# Side-chain swaps in a minibinder against ferrous iron transport protein A

Ferrous iron transport protein A (FeoA) is a small component of the bacterial Feo system for iron uptake. The site considered here combined a largely hydrophobic helical patch with adjacent strands bearing both polar and nonpolar side chains.

Target sequence: MPLSMVEEGEPKTIVKVGGKEEVRKFLENLGFVDGTVVTVVSSLGGNMILKVKDSRVALGRDMASKIQVA

Starting design, an 82-residue minibinder: SEKEKEILKRFFAVAKEMAKDDEELKKVIEELEKSGSESPKEIIEKFKEFVEKRGDETSKELKGVVDTFMFQLKLEEEDEQQ

Backbone model:
């Protein structure tokens, strides 16, 4: 399931981070790696505010769609 | 460009939401939004300088937001050159 489709407040576990190498490396540096739990805090049209490792991170929906969760 | 202005609008929306409980950050964001600053990159860089001086949790998170939006601006420039 793409992270971009997850509802607010529902914790999900990252299964895979896709996309171009540059995008994958950027997301991994923000903490989006396999096995990490992510929660959608807020959805703001084209952007999502996410909680990862006790910190909030913002992603555009296009980048969030590269992250598969379960 | 119009894409960069769109990205800047998204930046402000995210920053305001994340700083909604911090009056000082809210005021700085609103001032930058009203400023006659020339480019989205310049505006976001000014915000980066402000939050880097603070040591609180929200400012650390907003520094990461700056990095994300700067990355998005870089990707848009690369796409336009193709």
């Amino acid at each position: 399931m793409p992270l971009s489709m997850v509802e607010e407040g529902e914790p999900k576990t990252i299964v895979k981070v896709g996309g171009k190498e540059e995008v994958r490396k950027f997301l991994e540096n923000l903490g989006f790696v396999d096995g990490t739990v992510v929660t959608v805090v807020s959805s703001l049209g084209g952007n999502m505010i996410l909680k990862v490792k006790d910190s909030r991170v913002a992603l555009g929906r296009d980048m969030a769609s590269k992250i598969q969760v379960a | 460009s119009e894409k960069e202005k769109e990205i800047l609008k998204r930046f402000f929306a995210v920053a305001k939401e994340m700083a909604k409980d911090d009056e000082e950050l809210k005021k700085v964001i609103e001032e930058l939004e009203k400023s006659g600053s020339e480019s989205p990159k310049e505006i976001i860089e000014k915000f980066k300088e402000f939050v880097e001086k603070r040591g609180d949790e929200t400012s650390k998170e907003l520094k990461g937001v700056v990095d994300t939006f700067m990355f998005q601006l870089k990707l848009e420039e690369e796409d336009e050159q193709q």

The target's helices contributed E22, V23, F26, L30 and M63 to the site, and its strands contributed S42, L44, N47, I49 and the stretch from S55 to G60. Binder helix 1 lay against the strands, while helix 4 ran from target R56 across the helical patch. Each candidate was built on the best design so far, called the baseline, and compared with it; all swaps were in the binder. Structures and binding effects alike were computed, not measured, and may be mistaken.

## The ends and edges of the interface

Candidate 1 carried R10E/K63V/Q72Y. Binder R10, in helix 1, had rested against target N47; in helix 4, Q72 had rested against target M63, and K63 had made no lasting contact. Given these swaps, the variant was expected to surpass the starting design in binding, and it became the baseline. E10 hydrogen-bonded to target N47, while Y72 lay against target G60 and M63 and hydrogen-bonded to the G60 backbone. A tyrosine can cover nonpolar surface while offering a hydroxyl, which plausibly suited this spot, although its contribution was not isolated.

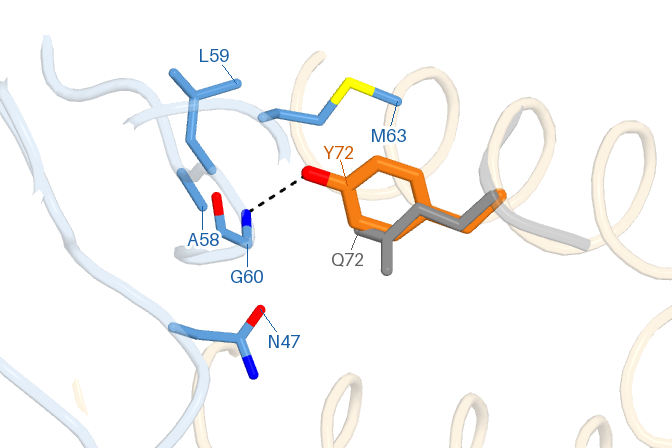
Q72Y, with the old side chain in gray, the new one in orange and target N47, A58, L59, G60 and M63 in blue. In every panel, a dashed line is a polar contact in that particular model; the text follows the consensus of the predictions, so the two can differ.

Candidate 2 introduced G64K/E78R in helix 4, where G64 had lacked a stable partner and E78 had sat near the like-charged target E22. After these swaps, the binder was predicted to bind more tightly, and both were carried forward. K64 hydrogen-bonded to target S55 and R78 formed a salt bridge with target E22, although binder V65 lost its packing against target A58. Turning a repulsion into an attraction was a reasonable explanation, but the new hydrogen bond could also have contributed.

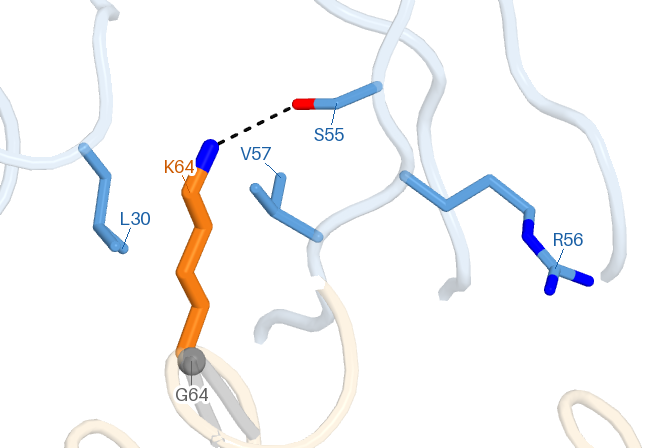
G64K with target L30, S55, R56 and V57.

Candidate 3, E10R/K64G, restored two starting residues at positions that had hydrogen-bonded to target N47 and S55, respectively. The pair was predicted to weaken binding and was not kept. R10 still bonded to target N47, but G64 left target S55 without its partner, and added contacts from helix 4 to target A58 and D62 did not compensate. The charge reversal at position 10 or glycine's poor helix propensity may have been responsible.

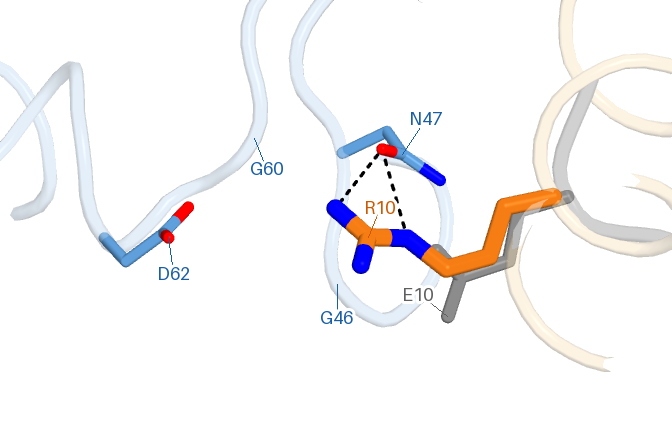
E10R with target G46, N47, G60 and D62.

Candidate 4 placed K3R/A13L in helix 1, where K3 had no regular target contact and A13 only grazed target L44. The variant was expected to roughly equal the baseline, which was retained. L13 still only grazed that leucine, R3 remained unengaged, and binder E10 gained a hydrogen bond to the target G46 backbone. The larger hydrophobic side chain apparently found little additional surface to bury.

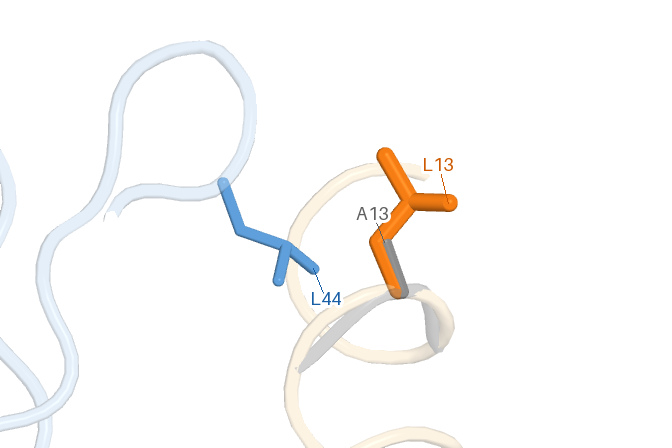
A13L with target L44.

## The helical patch and the strands around target R56

Candidate 5 combined S35M, in a loop with no persistent target contact, with T68V, at a helix 4 position that leaned on target F26. After these swaps, the binder was predicted to bind as before, and neither was adopted. V68 touched target L59 as well as F26, and binder V14 reached target A58. Valine resembles threonine in size and branching, so the result suggested that the hydroxyl was dispensable.

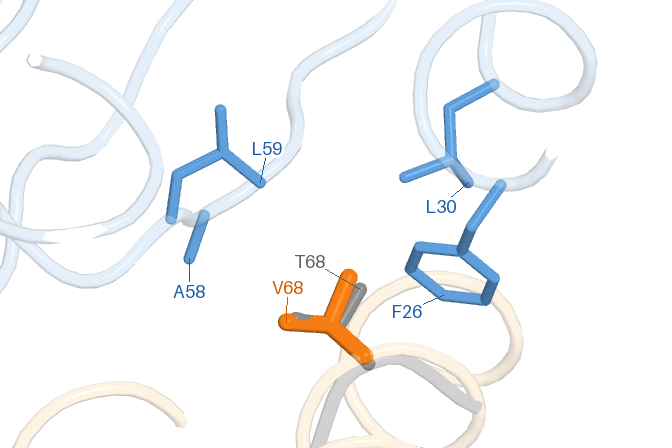
T68V with target F26, L30, A58 and L59.

Candidate 6 carried M18K/K64R. Binder M18, in helix 1, had packed against target I49 and R56 and made a backbone hydrogen bond to R56, while K64 had bonded to target S55. The swaps were predicted to weaken binding greatly and were discarded. The binder could not be placed reliably on the target, so no new contacts could be assigned. A lysine between a hydrophobic side chain and an arginine would probably be unfavorable, though an effect of K64R could not be excluded.

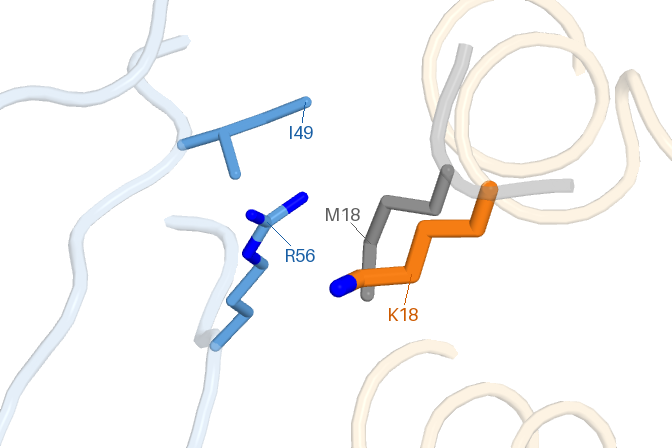
M18K with target I49 and R56.

Candidate 7 introduced A13M/T68I/F71I. Binder A13 had skimmed target L44, T68 had met target F26, and F71 had spanned target E22, V23, F26 and M63. Given these swaps, the variant was expected to fall far short of the baseline. M13 now packed against target L44 and I68 against target F26 and L30, but I71 retained only F26. Losing the broad aromatic ring probably outweighed the contacts gained, although the swaps were not separated.

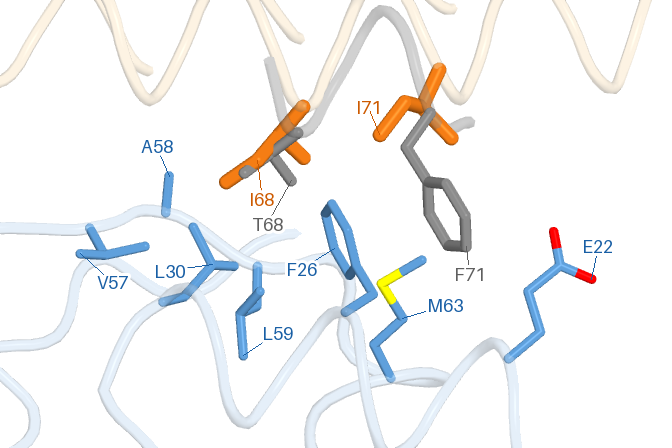
T68I/F71I with target E22, F26, L30, V57, A58, L59 and M63.

Candidate 8, M18R/E57H, replaced the methionine lying on target I49 and R56 and a helix 4 glutamate that brushed target D54. The resulting binder was predicted to bind much more loosely. H57 remained peripheral, whereas R18 placed its positive charge beside target R56. Binder E61 lost its salt bridge to that arginine, and binder E17 lost its packing against target I49. Repulsion at position 18 may therefore have disturbed the neighboring contacts too.

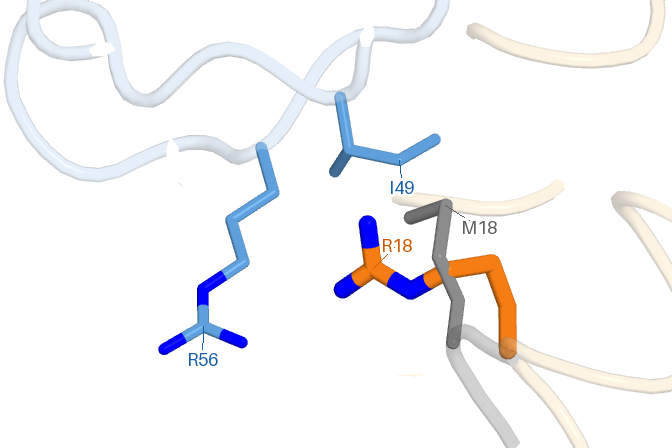
M18R with target I49 and R56.

Candidate 9 carried D67A/L75E in helix 4, where D67 had made glancing contact with target F26, and L75 with target E22 and M63. The pair had no appreciable effect on predicted binding, and the baseline stood. A67 stayed marginal, and E75 sat near the like-charged target E22. Binder T68 exchanged its packing against target F26 for a hydrogen bond to the A58 backbone, while binder K64 and V65 settled against target V57 and A58. Small gains and losses may have cancelled.

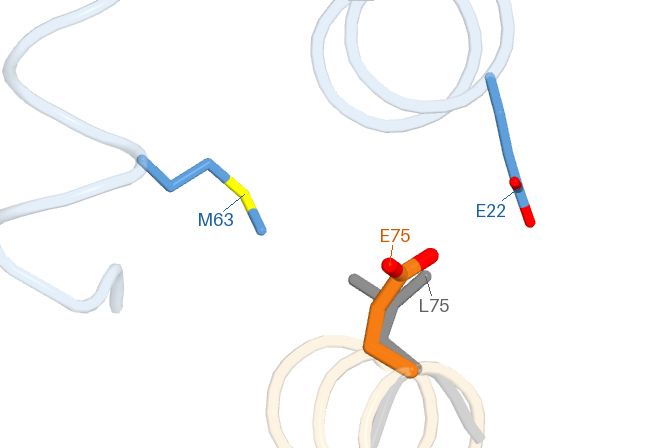
L75E with target E22 and M63.

Candidate 10 introduced F71T/Y72I/L75K. Binder F71 had covered the helical patch, Y72 had engaged target G60 and M63, and L75 had lain at the patch's edge. The variant was expected to bind far less well than the baseline, and no dependable bound arrangement emerged. Replacing adjacent aromatic rings with smaller, β-branched side chains probably removed much of the packing surface and may also have destabilized helix 4.

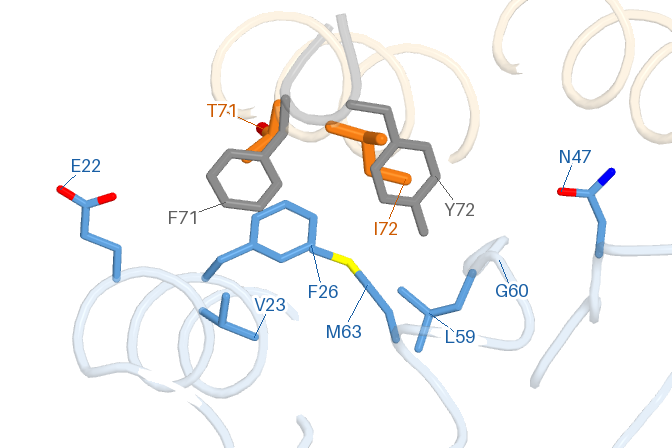
F71T/Y72I with target E22, V23, F26, N47, L59, G60 and M63.

Candidate 11, K64S/K74A, removed two helix 4 lysines, the first hydrogen-bonded to target S55 and the second salt-bridged to target E22. After these swaps, the binder was expected to bind about as well as before, and the baseline was unchanged. S64 only brushed target L30 and V57, and A74 had no lasting contact. Both lysine interactions thus appeared expendable, perhaps because water competes for exposed polar groups and binder R78 remained available to target E22.

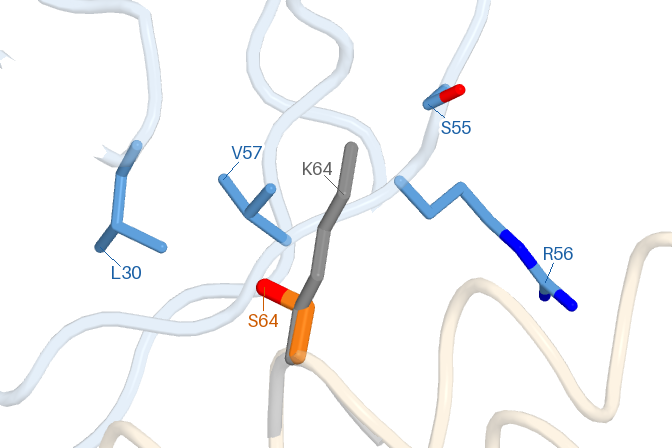
K64S with target L30, S55, R56 and V57.

Candidate 12 combined M18Y, at the position facing target I49 and R56, with V65D, at a helix 4 position lightly touching target A58. The combination sharply weakened predicted binding. Y18 packed against target I49 and hydrogen-bonded to the R56 backbone, and D65 bonded to the target A58 backbone. Binder E61, however, lost both its hydrogen bond and its salt bridge to target R56. The rigid ring may have displaced that pairing, or partial burial of the aspartate may have been costly.

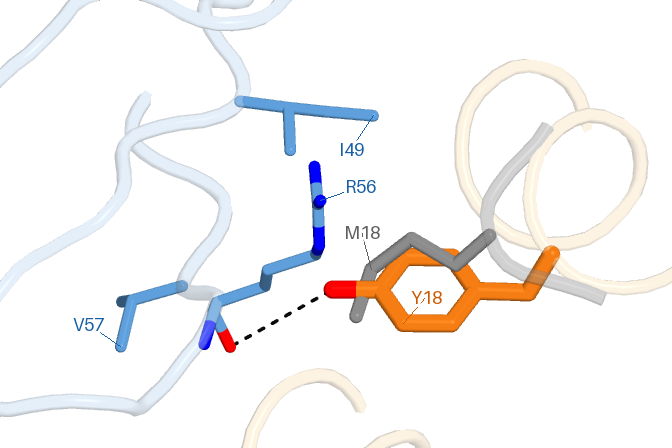
M18Y with target I49, R56 and V57.

## Positions outside the contact surface

Candidate 13 carried E4S/I29L, in helices 1 and 2, where neither residue had consistently touched the target. Given these swaps, the variant was expected to surpass the baseline, and it took over from candidate 2 in that role. S4 and L29 likewise made no lasting target contact, so the interface did not explain the gain. An effect on the binder's own fold was possible.

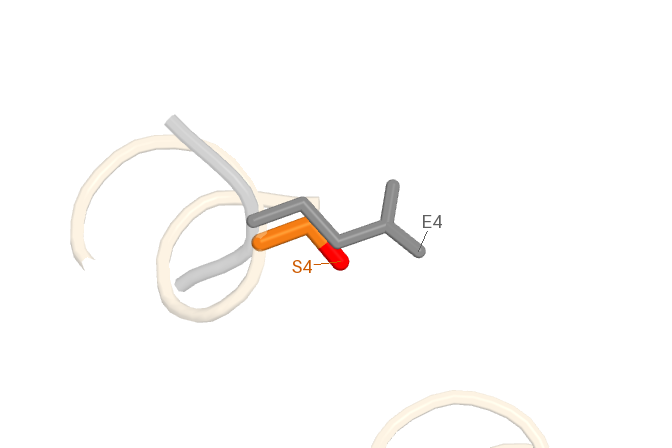
E4S, with no target residue near enough to be drawn.

Candidate 14 introduced K16R/Q81N at positions in helices 1 and 4 that had no stable target partner. The binder was predicted to bind as before, and the swaps were not retained. Neither new residue engaged the target, consistent with conservative changes outside the interface having little influence.

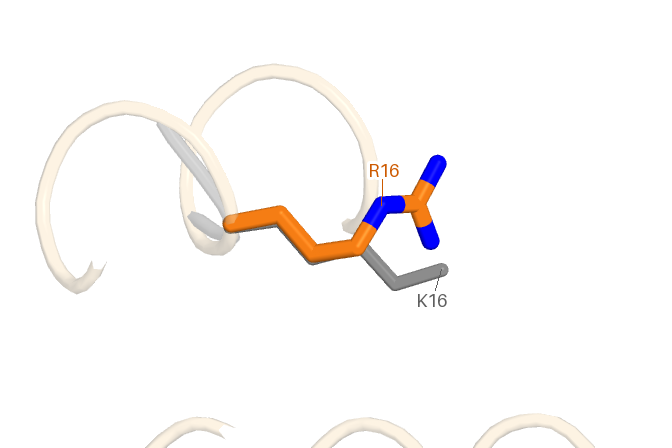
K16R, with no target residue within drawing range.

## Along helices 1 and 4

Candidate 15 carried V14K/F71Q/R78E. Binder V14 had nestled against target N47 and I49, F71 had covered the helical patch, and R78 had paired with target E22. The swaps were predicted to weaken binding severely, and the modelled placement was too uncertain to interpret. Each had a plausible cost: a charge in a packed position, the loss of an aromatic face, and the return of an acid near target E22. Their shares could not be separated.

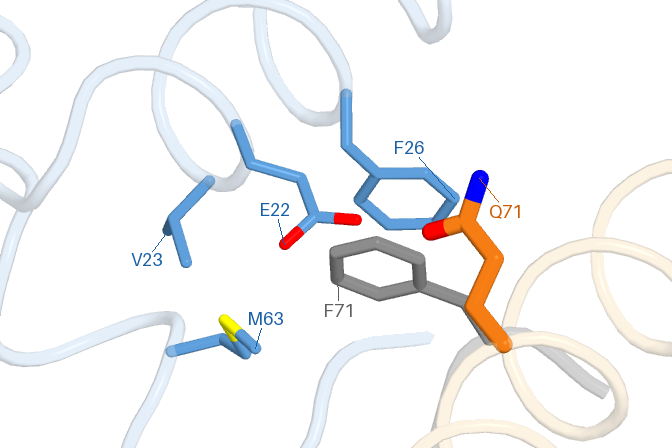
F71Q, with the variant superimposed on the earlier design's pose, beside target E22, V23, F26 and M63.

Candidate 16, E10Q/M18Q, altered the glutamate bonded to target N47 and the methionine resting on target I49 and R56. The variant was expected to fall far below the baseline in binding. Q10 preserved the hydrogen bond, but Q18 made only faint contact with the methionine's former partners. Glutamine is uncharged and similar to methionine in length, which suggested that nonpolar character mattered at position 18.

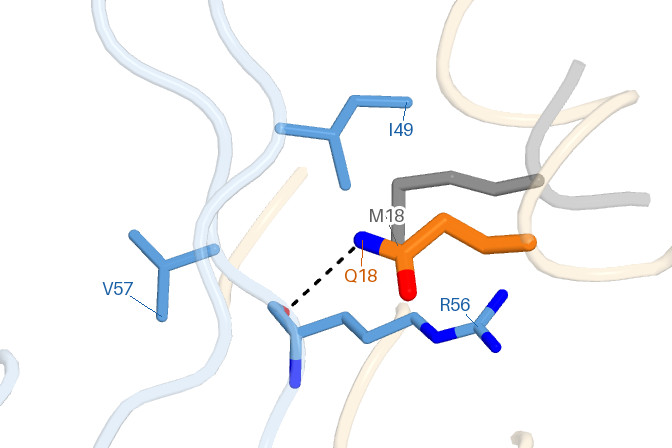
M18Q with target I49, R56 and V57.

Candidate 17 introduced A13Q/E61S. Binder A13 had grazed target L44, while E61, in helix 4, had held target R56 through packing, a salt bridge and a hydrogen bond to its backbone. After these swaps, the binder was predicted to bind more loosely. Q13 stayed marginal, and S61 kept the packing and hydrogen bond but not the salt bridge. Binder M18 also lost its backbone bond to target R56, and T68 its packing against target F26. The missing negative charge was the most plausible cause.

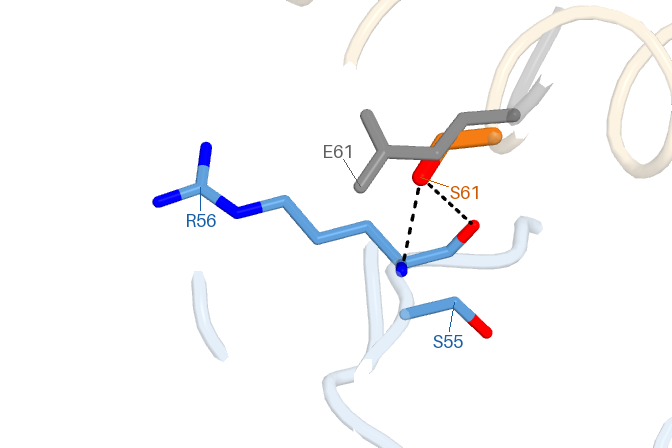
E61S with target S55 and R56.

Candidate 18 carried A19S/S35M, in helix 1 and a loop, at positions without regular target contacts. The pair left predicted binding essentially unchanged and was not adopted. Neither replacement acquired a target partner, which probably accounted for the tolerance.

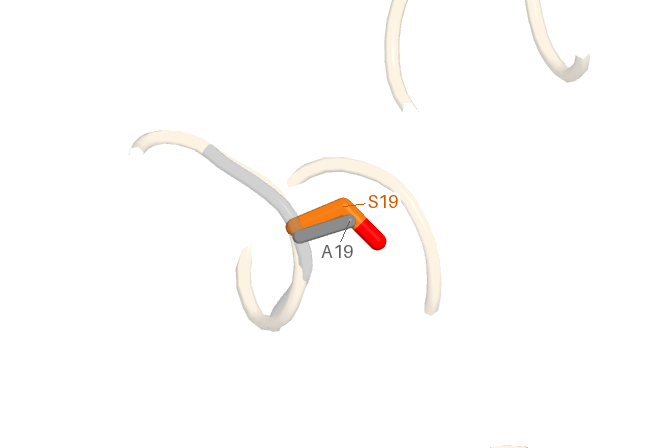
A19S, with no target residue close enough to appear.

Candidate 19 combined M18V, facing target I49 and R56, with T68V, facing target F26. Given these swaps, the variant was expected to fall short of the baseline. V18 kept its packing and backbone hydrogen bond with target R56 but no longer reached I49, while V68 touched target F26 and L59. Because T68V had been tolerated in candidate 5, the shortened side chain at position 18 was the likelier cause.

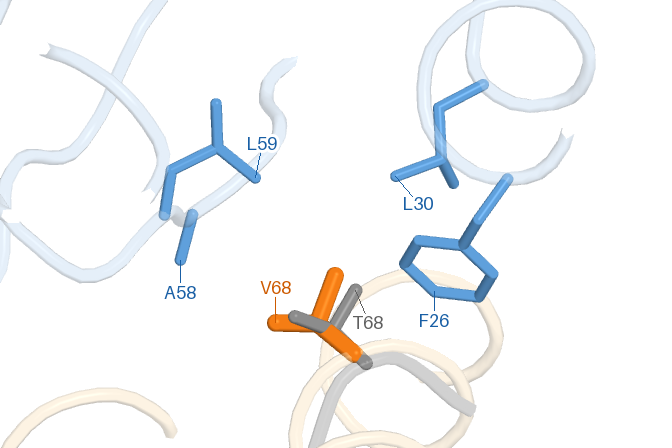
T68V with target F26, L30, A58 and L59.

## The interface as a whole

The best design overall was candidate 13, which carried E4S/R10E/I29L/K63V/G64K/Q72Y/E78R relative to the start. It was predicted to bind far better than the starting design, and its interface was modelled with confidence.

Final sequence: SEKSKEILKEFFAVAKEMAKDDEELKKVLEELEKSGSESPKEIIEKFKEFVEKRGDETSKELVKVVDTFMFYLKLEERDEQQ

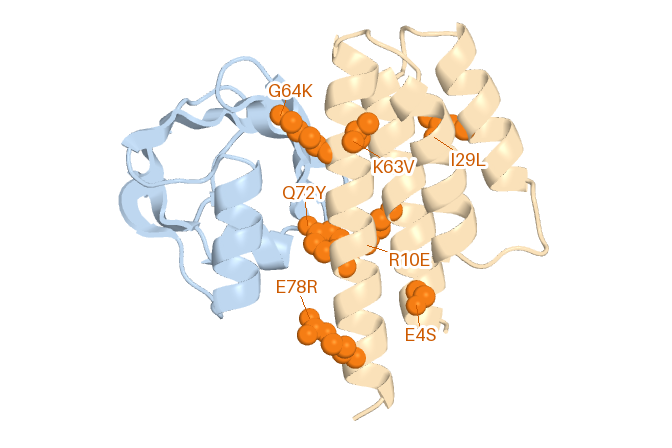
The whole final complex, with the target in pale blue, the binder in pale orange and side chains that differ from the start as orange spheres.

The predictions favored a binder anchored in two places, although swaps were always made in groups and individual roles remained inferences. At the target's strands, they favored a long, flexible, nonpolar M18 against target I49 and R56, with an acidic E61 pairing with that arginine and V14 and E17 packing alongside. At the helical patch, they favored an aromatic F71 across target E22, V23, F26 and M63, next to a Y72 that reached target M63 and the G60 backbone.

Around these anchors, the preferred design placed E10 at target N47 and a positive R78 near target E22. Position 68 accepted threonine or valine, and the lysines at 64 and 74 could give way to serine and alanine. The predictions argued against charged, polar, aromatic or shortened side chains at position 18, nonaromatic replacements for F71, and changes that broke the salt bridge between binder E61 and target R56. Extra contacts elsewhere did not make up for disruption of either anchor.